# Side-chain choices for a minibinder against a Lachnospiraceae MPN domain

The site on this MPN domain-containing protein from Lachnospiraceae posed a mixed chemical problem. Nonpolar side chains from its strands and a helix lay among loops rich in asparagines, charged residues and backbone groups. A binder had to cover the greasy surface while compensating any polar groups it cut off from water.

Target sequence: MRITTYKTELNQDNLNVLVKEKSCNCTGVETLNTPSLIAEMFNVVFRLNKQTEEYLYMIALDNKGKPLGVFEISHGMVNMTICNPREIFIKALLCGASGIVIAHNHPSGDTTPSKEDIESYNRLKEAGKLIGINVLDSVIVGNSYYSFHENGI

Starting minibinder, 91 residues: MTYEEIKEEAKKRFREYLAEGMKPEDAIKKVLEELLKIAEENKEYKAEDMDRIHDAVYKVYREMTGGKSYKLLMQMQNLANKAARRIARNQ

Modelled complex:
């Protein structure tokens, strides 16, 4: 399927706009409707299981579960499991998302969620309820993957 | 109804619809709609109780089918949210 990455930029009036960054085909992945397909897409397209730093991504979905796009939220050398709901929801609202999935990697390969991963996810879910956007899952990528949804979180 | 009573009622209804030939995703959505409607008609239920009903019904679906669909999860959360908004307006 076609995977398109977006970012936000300021236009001439200093308003946030979506800008297409990159688009490619992910052969063998036809939907992003399940955690395993999400993890496979990130490993094929973004090589998330091979990154030496922590990356945090968001996938925006429409009301039919179709991907609207993929966003890199953050990366780098600090604790990236504490996500800023403002930065996530700015992007989700601009593309008209009905639901979102977040994903990040553990460079160690161990996909066990930290306490901070769980707390951050729960805060994002509560913000989503207020805004009206479903936060559907958090997927941790390493030697395999861990889905909060699959594990009843 | 308690959380466990909601789950037992959801299992019963889900099995009945599956036996009628309904697709699992359609069946569990119908179960949720029915249980949400019953709760809305009972003036003792509050908006936050709709989320508890959703959680119980979705857990039945996951336990009985192993289902992992984000589309279904989102559709069911939206049904519960709509029911909660209706209750909040009428209180």
């Amino acid at each position: 399927m076609r995977i398109t990455t977006y970012k936000t930029e300021l236009n001439q009036d200093n308003l946030n706009v979506l800008v297409k960054e990159k688009s490619c085909n992910c052969t063998g992945v036809e939907t992003l409707n399940t955690p395993s397909l999400i993890a496979e897409m990130f490993n094929v397209v973004f090589r998330l299981n091979k990154q030496t730093e922590e990356y945090l991504y968001m996938i925006a979905l429409d009301n039919k579960g179709k991907p609207l796009g993929v966003f890199e939220i953050s990366h780098g050398m600090v604790n990236m499991t504490i996500c800023n709901p403002r930065e996530i929801f700015i992007k989700a609202l601009l593309c008209g998302a009905s639901g979102i999935v977040i994903a990040h990697n553990h460079p160690s390969g161990d996909t066990t969620p930290s306490k901070e991963d769980i707390e951050s996810y729960n805060r994002l879910k509560e913000a989503g309820k207020l805004i009206g956007i479903n936060v559907l899952d958090s997927v941790i990528v390493g030697n395999s993957y861990y889905s909060f949804h699959e594990n009843g979180i | 109804m308690t959380y466990e009573e909601i789950k037992e009622e959801a299992k019963k209804r889900f099995r009945e619809y599956l036996a009628e030939g309904m697709k699992p995703e359609d069946a569990i959505k119908k179960v949720l709609e029915e249980l949400l409607k019953i709760a809305e008609e009972n003036k003792e239920y509050k908006a936050e109780d709709m989320d508890r009903i959703h959680d119980a019904v979705y857990k039945v679906y996951r336990e009985m089918t192993g289902g992992k669909s984000y589309k279904l999860l989102m559709q069911m959360q939206n049904l519960a949210n709509k029911a909660a908004r209706r209750i909040a307006r009428n209180q």

All structures and all effects of sequence changes were inferred by computation, and none was measured. The binder met the target through helix 3, helix 4 and the loop between them. Each mutant was made from the baseline, meaning the best design up to that point.

## R62->N, Y70->F and Q77->T

Binder R62, in helix 3, only grazed target H149, E150 and G152. In helix 4, Y70 lay against target N33, T34, P35, I38, V101, L136 and H149 and hydrogen-bonded to D137, while binder Q77 rested on target N134. Next to the baseline, this mutant was predicted to bind far worse. It could not be placed reliably on the target. Losing the tyrosine hydroxyl was a plausible cause, but the three swaps could not be separated.

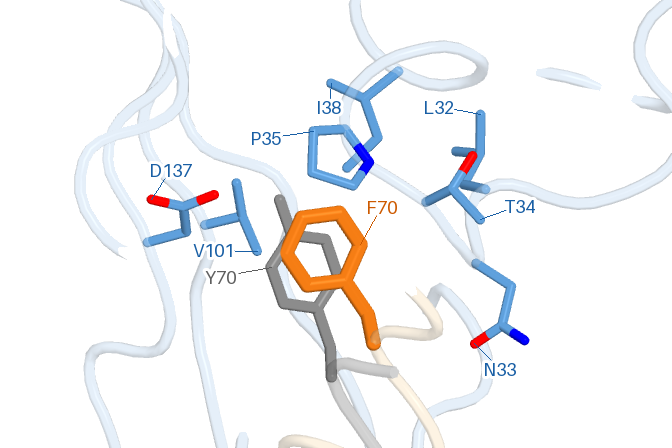
Binder Y70->F, with the old side chain gray, the new one orange, and target residues including P35, I38, V101 and D137 blue. Each close-up shows one of several predicted models, with close polar atoms joined by dashes; the text goes by what most predictions agree on, which may be fewer bonds.

## Y70->N and K71->N

Both of these helix 4 residues hydrogen-bonded through their backbones to target N33, and binder K71 also leaned on target K64. If these swaps were made, binding would probably be severely compromised. No dependable bound arrangement emerged. A small, polar asparagine was probably a poor substitute for a ring among nonpolar side chains, although K71->N may have contributed.

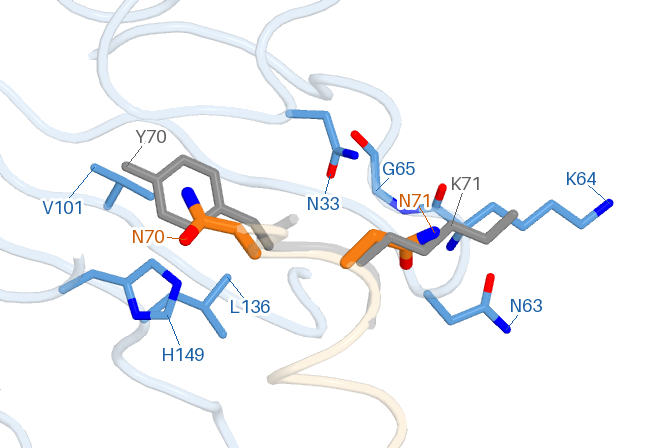
Binder Y70->N and K71->N, laid onto the baseline pose, with target N33, K64, V101 and L136.

## T65->S, K68->T and A80->V

Binder K68, in the loop, formed a salt bridge with target E150. Binder T65 in helix 3 and A80 in helix 4 had no consistent partners on the target. The predicted binding verdict was neutral, and the baseline stayed. T68 touched target P35 and hydrogen-bonded to H149, while binder Y58 lost its own bond to that histidine. The salt bridge appeared replaceable, perhaps because the new contacts offset it.

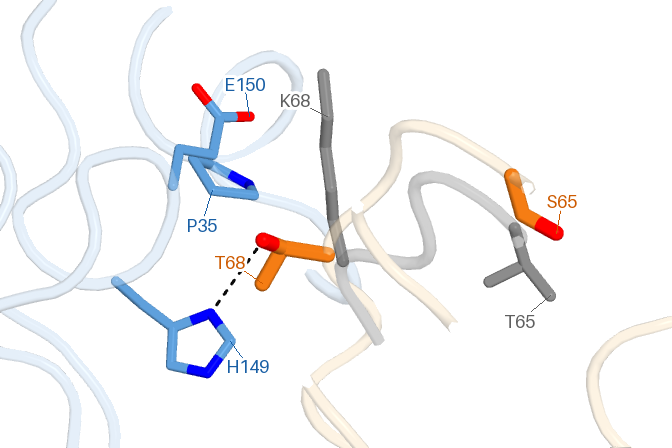
Binder K68->T and T65->S, with target P35, H149 and E150.

## Y58->T, R62->H and Y70->T

In helix 3, binder Y58 lay against target H149 and hydrogen-bonded to it, and binder R62 brushed the same loop. Y70 occupied the pocket around target I38 and V101. Compared with the baseline, this mutant was expected to bind much more weakly. Its placement was too uncertain to interpret. Trading two aromatic rings for short threonines probably removed much of the contact surface.

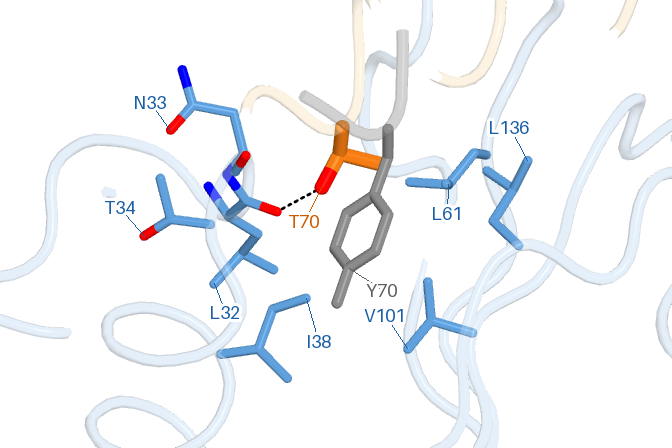
Binder Y70->T, with target N33, I38, V101 and L136.

## Q77->T and N81->S

Along helix 4, binder Q77 contacted target N134, which binder N81 only just reached. With these swaps, binding would probably be unchanged, and they were not kept. T77 still met target N134, whereas S81 made no lasting contact. Neither original amide seemed important in this setting.

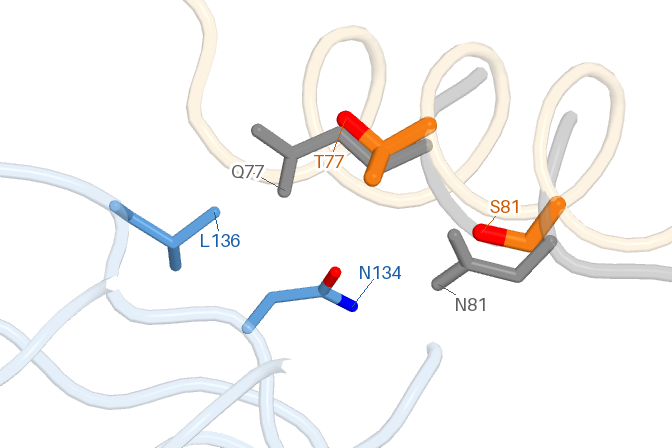
Binder Q77->T and N81->S, with target N134 and L136.

## Y70->D and Q77->Y

Binder Y70 hydrogen-bonded to target D137 from its pocket, and binder Q77 sat against target N134. For this pair, the computed binding verdict was strongly unfavorable. The complex had no well-defined geometry. Aspartate would have brought a negative charge into nonpolar surroundings beside target D137, a likely penalty, though the bulkier residue at 77 could not be cleared of blame.

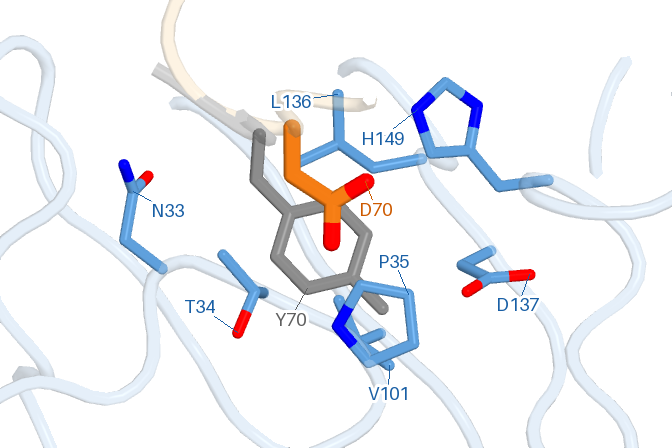
Binder Y70->D, laid onto the baseline pose, with target P35, V101, L136 and D137.

## M74->N

Binder M74, one turn along helix 4 from Y70, spread across target N63, S98, N134 and L136. Next to the baseline, the mutant was predicted to bind better, and it became the new baseline.

N74 kept the contact with target L136 and hydrogen-bonded to S98 and N134. Further bonds appeared from binder R62 to the target H149 backbone, binder N78 to target S98, and binder N81 to target N134. Methionine had covered a largely polar patch without bonding to it. An amide, able both to donate and to accept hydrogen bonds, probably matched it better.

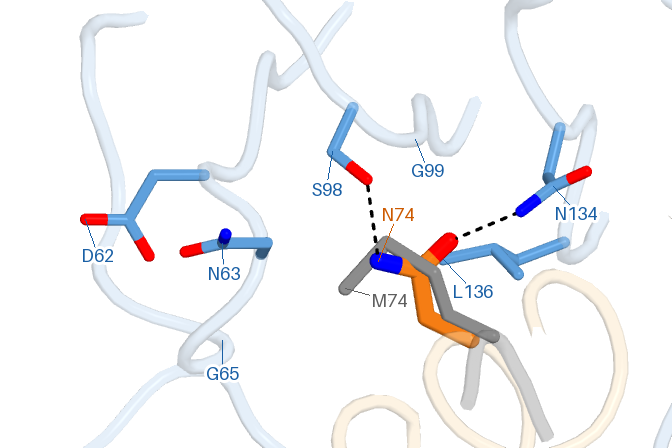
Binder M74->N, with target N63, S98, N134 and L136.

## Q77->M

Binder Q77 touched target N134 without hydrogen-bonding to it. If this swap were made, binding would probably be unaffected, so glutamine stayed. Methionine lay against the same residue, as threonine had, suggesting that this position supplied simple surface contact and had no need of an amide.

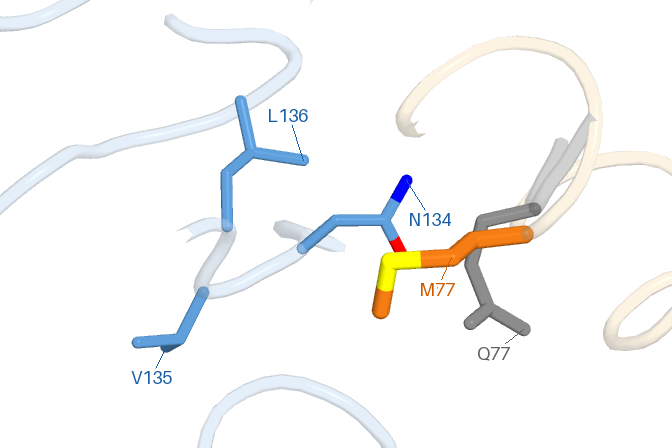
Binder Q77->M, with target N134, V135 and L136.

## R62->N and N78->H

Binder R62 now hydrogen-bonded to the backbone of target H149 and E150, and binder N78, in helix 4, to target S98 and N134. The predicted binding verdict was favorable, and both swaps were carried forward.

N62 had no stable target contact. H78 retained the bonds to target S98 and N134, added one to the S98 backbone and pressed against N134. Binder Q75 gained a bond to the target N63 backbone, while binder Y58 lost its bond to target H149. Histidine's combination of polar nitrogens and a flat ring may have outweighed the losses, but neither swap was tested alone.

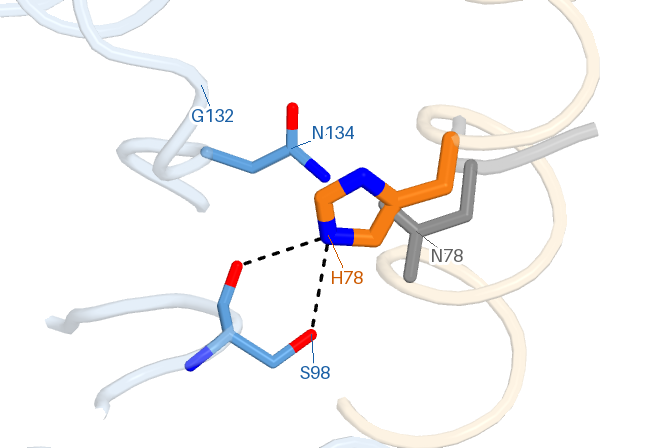
Binder N78->H, with target S98, G132 and N134.

## S69->H, Y70->L and H78->V

Binder S69, in the loop, hydrogen-bonded to target N33, binder Y70 filled its pocket, and binder H78 bridged target S98 and N134. Against the baseline, this mutant was modelled as binding far worse. No trustworthy pose was found. The swaps disturbed hydrogen-bonding groups in separate parts of the interface, and their costs may have accumulated.

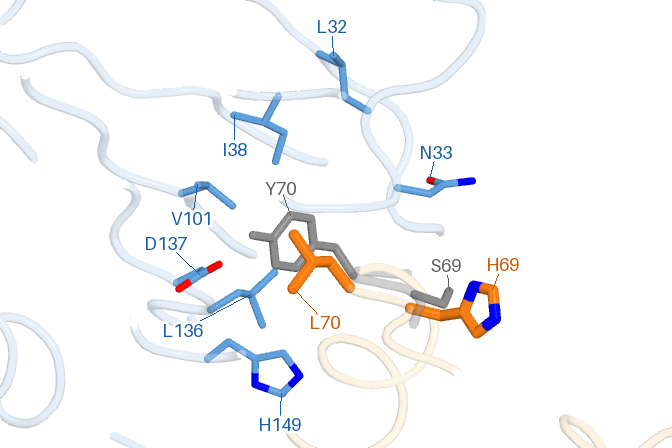
Binder Y70->L and S69->H, with target N33, I38, V101 and D137.

## Y58->R, N62->M and Q77->M

Binder Y58 rested on target H149, binder N62 had no regular partner, and binder Q77 met target N134. If these swaps were made, binding would probably be improved. All three entered the baseline.

R58 hydrogen-bonded to the backbone of target H149, G152 and I153 and to the H149 side chain. M62 settled against that histidine, and M77 remained on target N134. Binder K59 engaged target G152. Against these gains, binder Q75 and H78 lost their bonds to the target backbone, H78 no longer pressed on target N134, and binder D51 came close to the like-charged target E126. Arginine's reach and multiple donors likely suited the carbonyls at the end of the target chain, though this mutant alone could not assign credit.

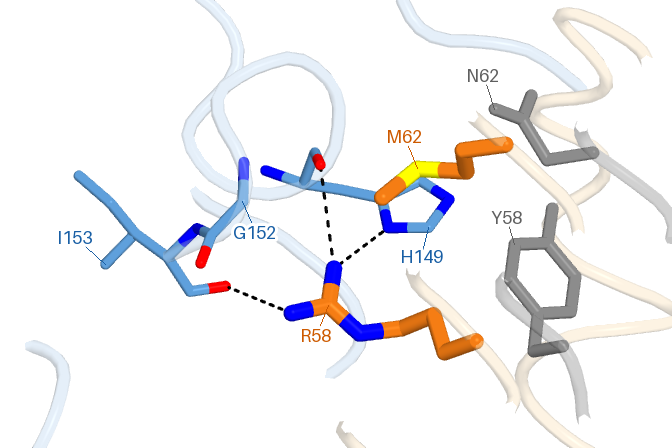
Binder Y58->R and N62->M, with target H149, G152 and I153.

## M62->V and N74->V

Binder M62 lay on target H149, while binder N74 bonded to target S98 and N134 and touched L136. Here the computed binding verdict was heavily unfavorable. V62 contacted target E150 instead, and V74 touched target N63, G65 and L136 without hydrogen bonds. Binder R58 also lost its bonds to the backbone of target H149 and G152. Valine's lack of polar groups and its modest helix propensity could both have mattered.

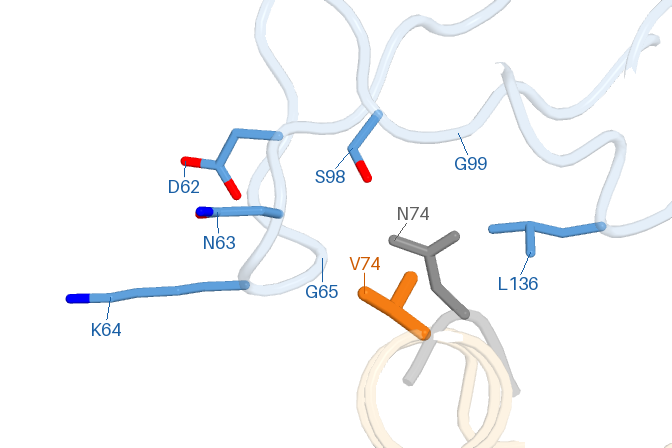
Binder N74->V, with target N63, G65, S98 and L136.

## K68->L and N74->W

Binder K68 paired with target E150, and binder N74 linked target S98 and N134. Next to the baseline, the mutant was predicted to bind far less well.

L68 moved onto target H149, bonding through its backbone. W74 covered a broad area, including target L61, D62, N63, S98 and L136, but made no hydrogen bonds, and binder S69 and Y70 lost theirs to target N33. Since an earlier mutant had tolerated losing the salt bridge, tryptophan was the likelier culprit, perhaps by prying the neighboring segment away.

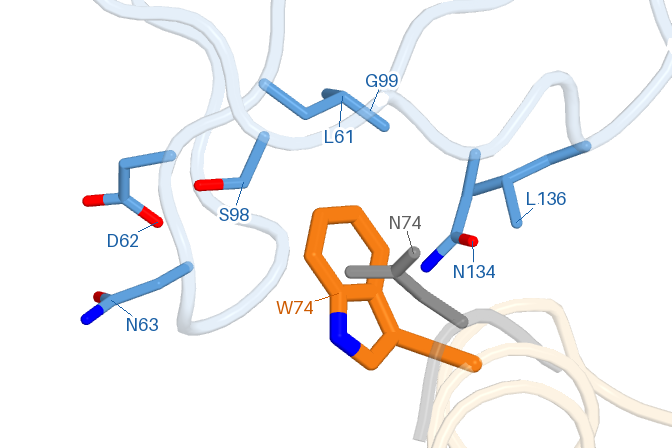
Binder N74->W, with target L61, N63, S98, N134 and L136.

## R58->Q, Y70->F and K71->N

Binder R58 held the end of the target chain, Y70 bonded to target D137, and K71 touched target K64. With these swaps, binding would probably be greatly weakened.

F70 preserved the ring contacts and backbone bonds but lacked the bond to target D137. Q58 merely touched target H149, and binder K59 let go of target G152. N71 kept lysine's contacts and added target G65. The missing hydrogen bonds around positions 58 and 70 offered the likeliest explanation, in unknown proportions.

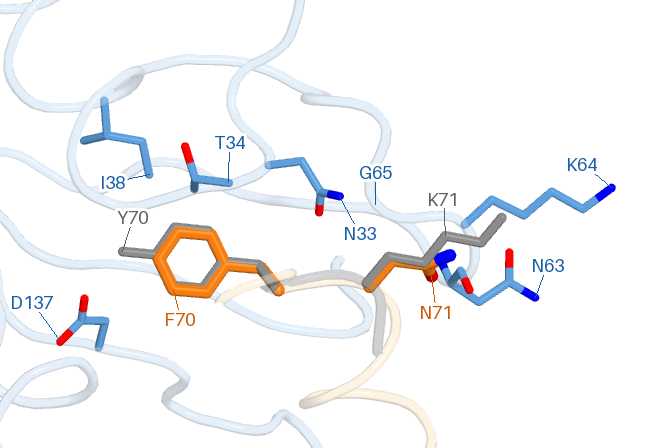
Binder Y70->F and K71->N, with target N33, I38, K64 and D137.

## Y70->L

Binder Y70 reached target P35, I38 and V101 and hydrogen-bonded to D137. Looking at this swap alone, the predicted binding verdict was unfavorable. Leucine kept the backbone bonds to target N33 and touched T34, L136 and H149, but lost P35, I38, V101 and D137. Nonpolar character alone seemed insufficient for a pocket that could use tyrosine's length and polar tip.

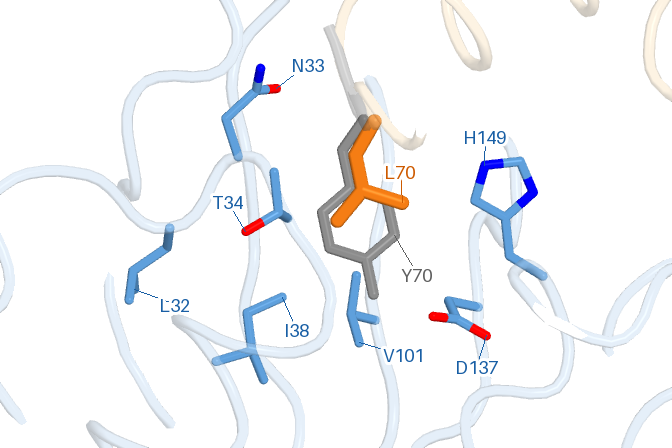
Binder Y70->L, with target N33, I38, V101, D137 and H149.

## L73->N

Binder L73, in helix 4, lay against target L136 and H149. Relative to the baseline, the mutant was expected to bind about equally well, and it was not adopted. N73 retained only target H149, which binder Y70 now also touched, while binder R58 lost its bond to target G152. Leucine's contact with target L136 apparently added little, perhaps because binder Y70 and N74 also covered that residue.

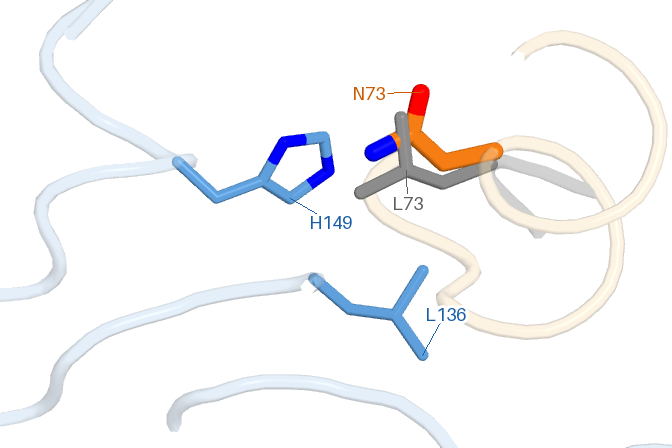
Binder L73->N, with target L136 and H149.

## R58->Y

This swap restored the starting residue where binder R58 bonded to target H149, G152 and I153. If it were made, binding would probably be compromised. Tyrosine only rested against target H149, and binder K59 lost target G152. Binder H78 recovered its earlier contacts and binder D51 no longer sat near target E126, but these changes apparently did not compensate. This isolated reversal supported arginine as a contributor to the earlier three-swap gain.

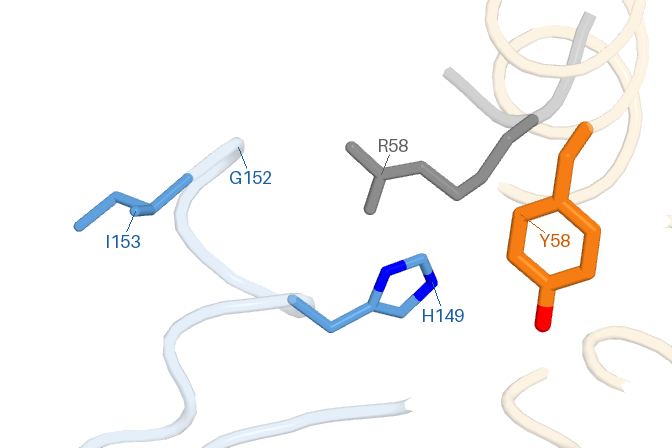
Binder R58->Y, with target H149, G152 and I153.

## K71->Q

Binder K71 lay beside target K64 and bonded through its backbone to target N33. The modelled binding verdict was neutral, and lysine stayed. Glutamine made the same contacts, suggesting that the backbone mattered more here than the charge.

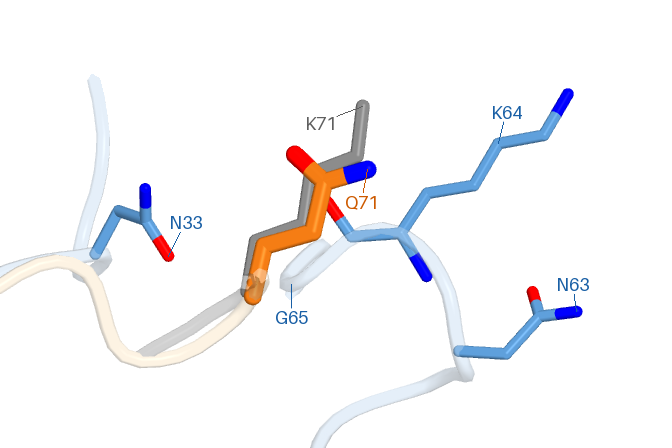
Binder K71->Q, with target N33, N63, K64 and G65.

## The design with Y58->R, R62->M, M74->N, Q77->M and N78->H

The best design overall was the baseline established by Y58->R, N62->M and Q77->M, which already carried N74 and H78. It was predicted to bind far better than the starting design, with a confidently modelled interface.

Final sequence: MTYEEIKEEAKKRFREYLAEGMKPEDAIKKVLEELLKIAEENKEYKAEDMDRIHDAVRKVYMEMTGGKSYKLLNQMMHLANKAARRIARNQ

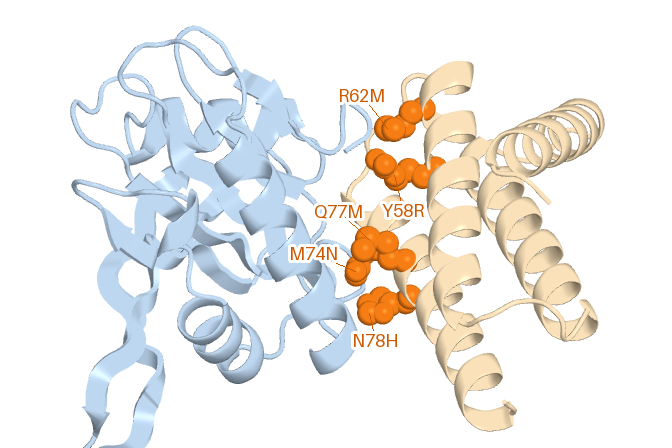
The whole final complex, with the target pale blue, the binder pale orange and side chains that differ from the start as orange spheres.

## What the target wanted from a binder

The predictions favored tyrosine at binder position 70, with its ring among target P35, I38, V101 and L136, its hydroxyl on D137 and its backbone paired with N33. At 74 they favored a compact amide bonding to target S98 and N134, and at 58 an arginine reaching the backbone of target H149, G152 and I153. Single swaps supported each of these choices. Histidine at 78 and methionine at 62 made plausible contacts but were only assessed alongside other swaps.

Binder positions 68, 71, 73 and 77 tolerated at least some substitution with little predicted effect. The salt bridge from binder D51 to target K129 was present in both the starting and final designs, but was never tested.

The predictions argued against replacing Y70, since every mutant lacking it fared worse, and against giving up R58. Nonpolar residues at 74 also looked best avoided: methionine trailed asparagine, and valine and tryptophan each appeared in a much poorer double mutant. Around the tyrosine pocket, hydrogen bonds to the target's polar groups seemed to count for more than added bulk.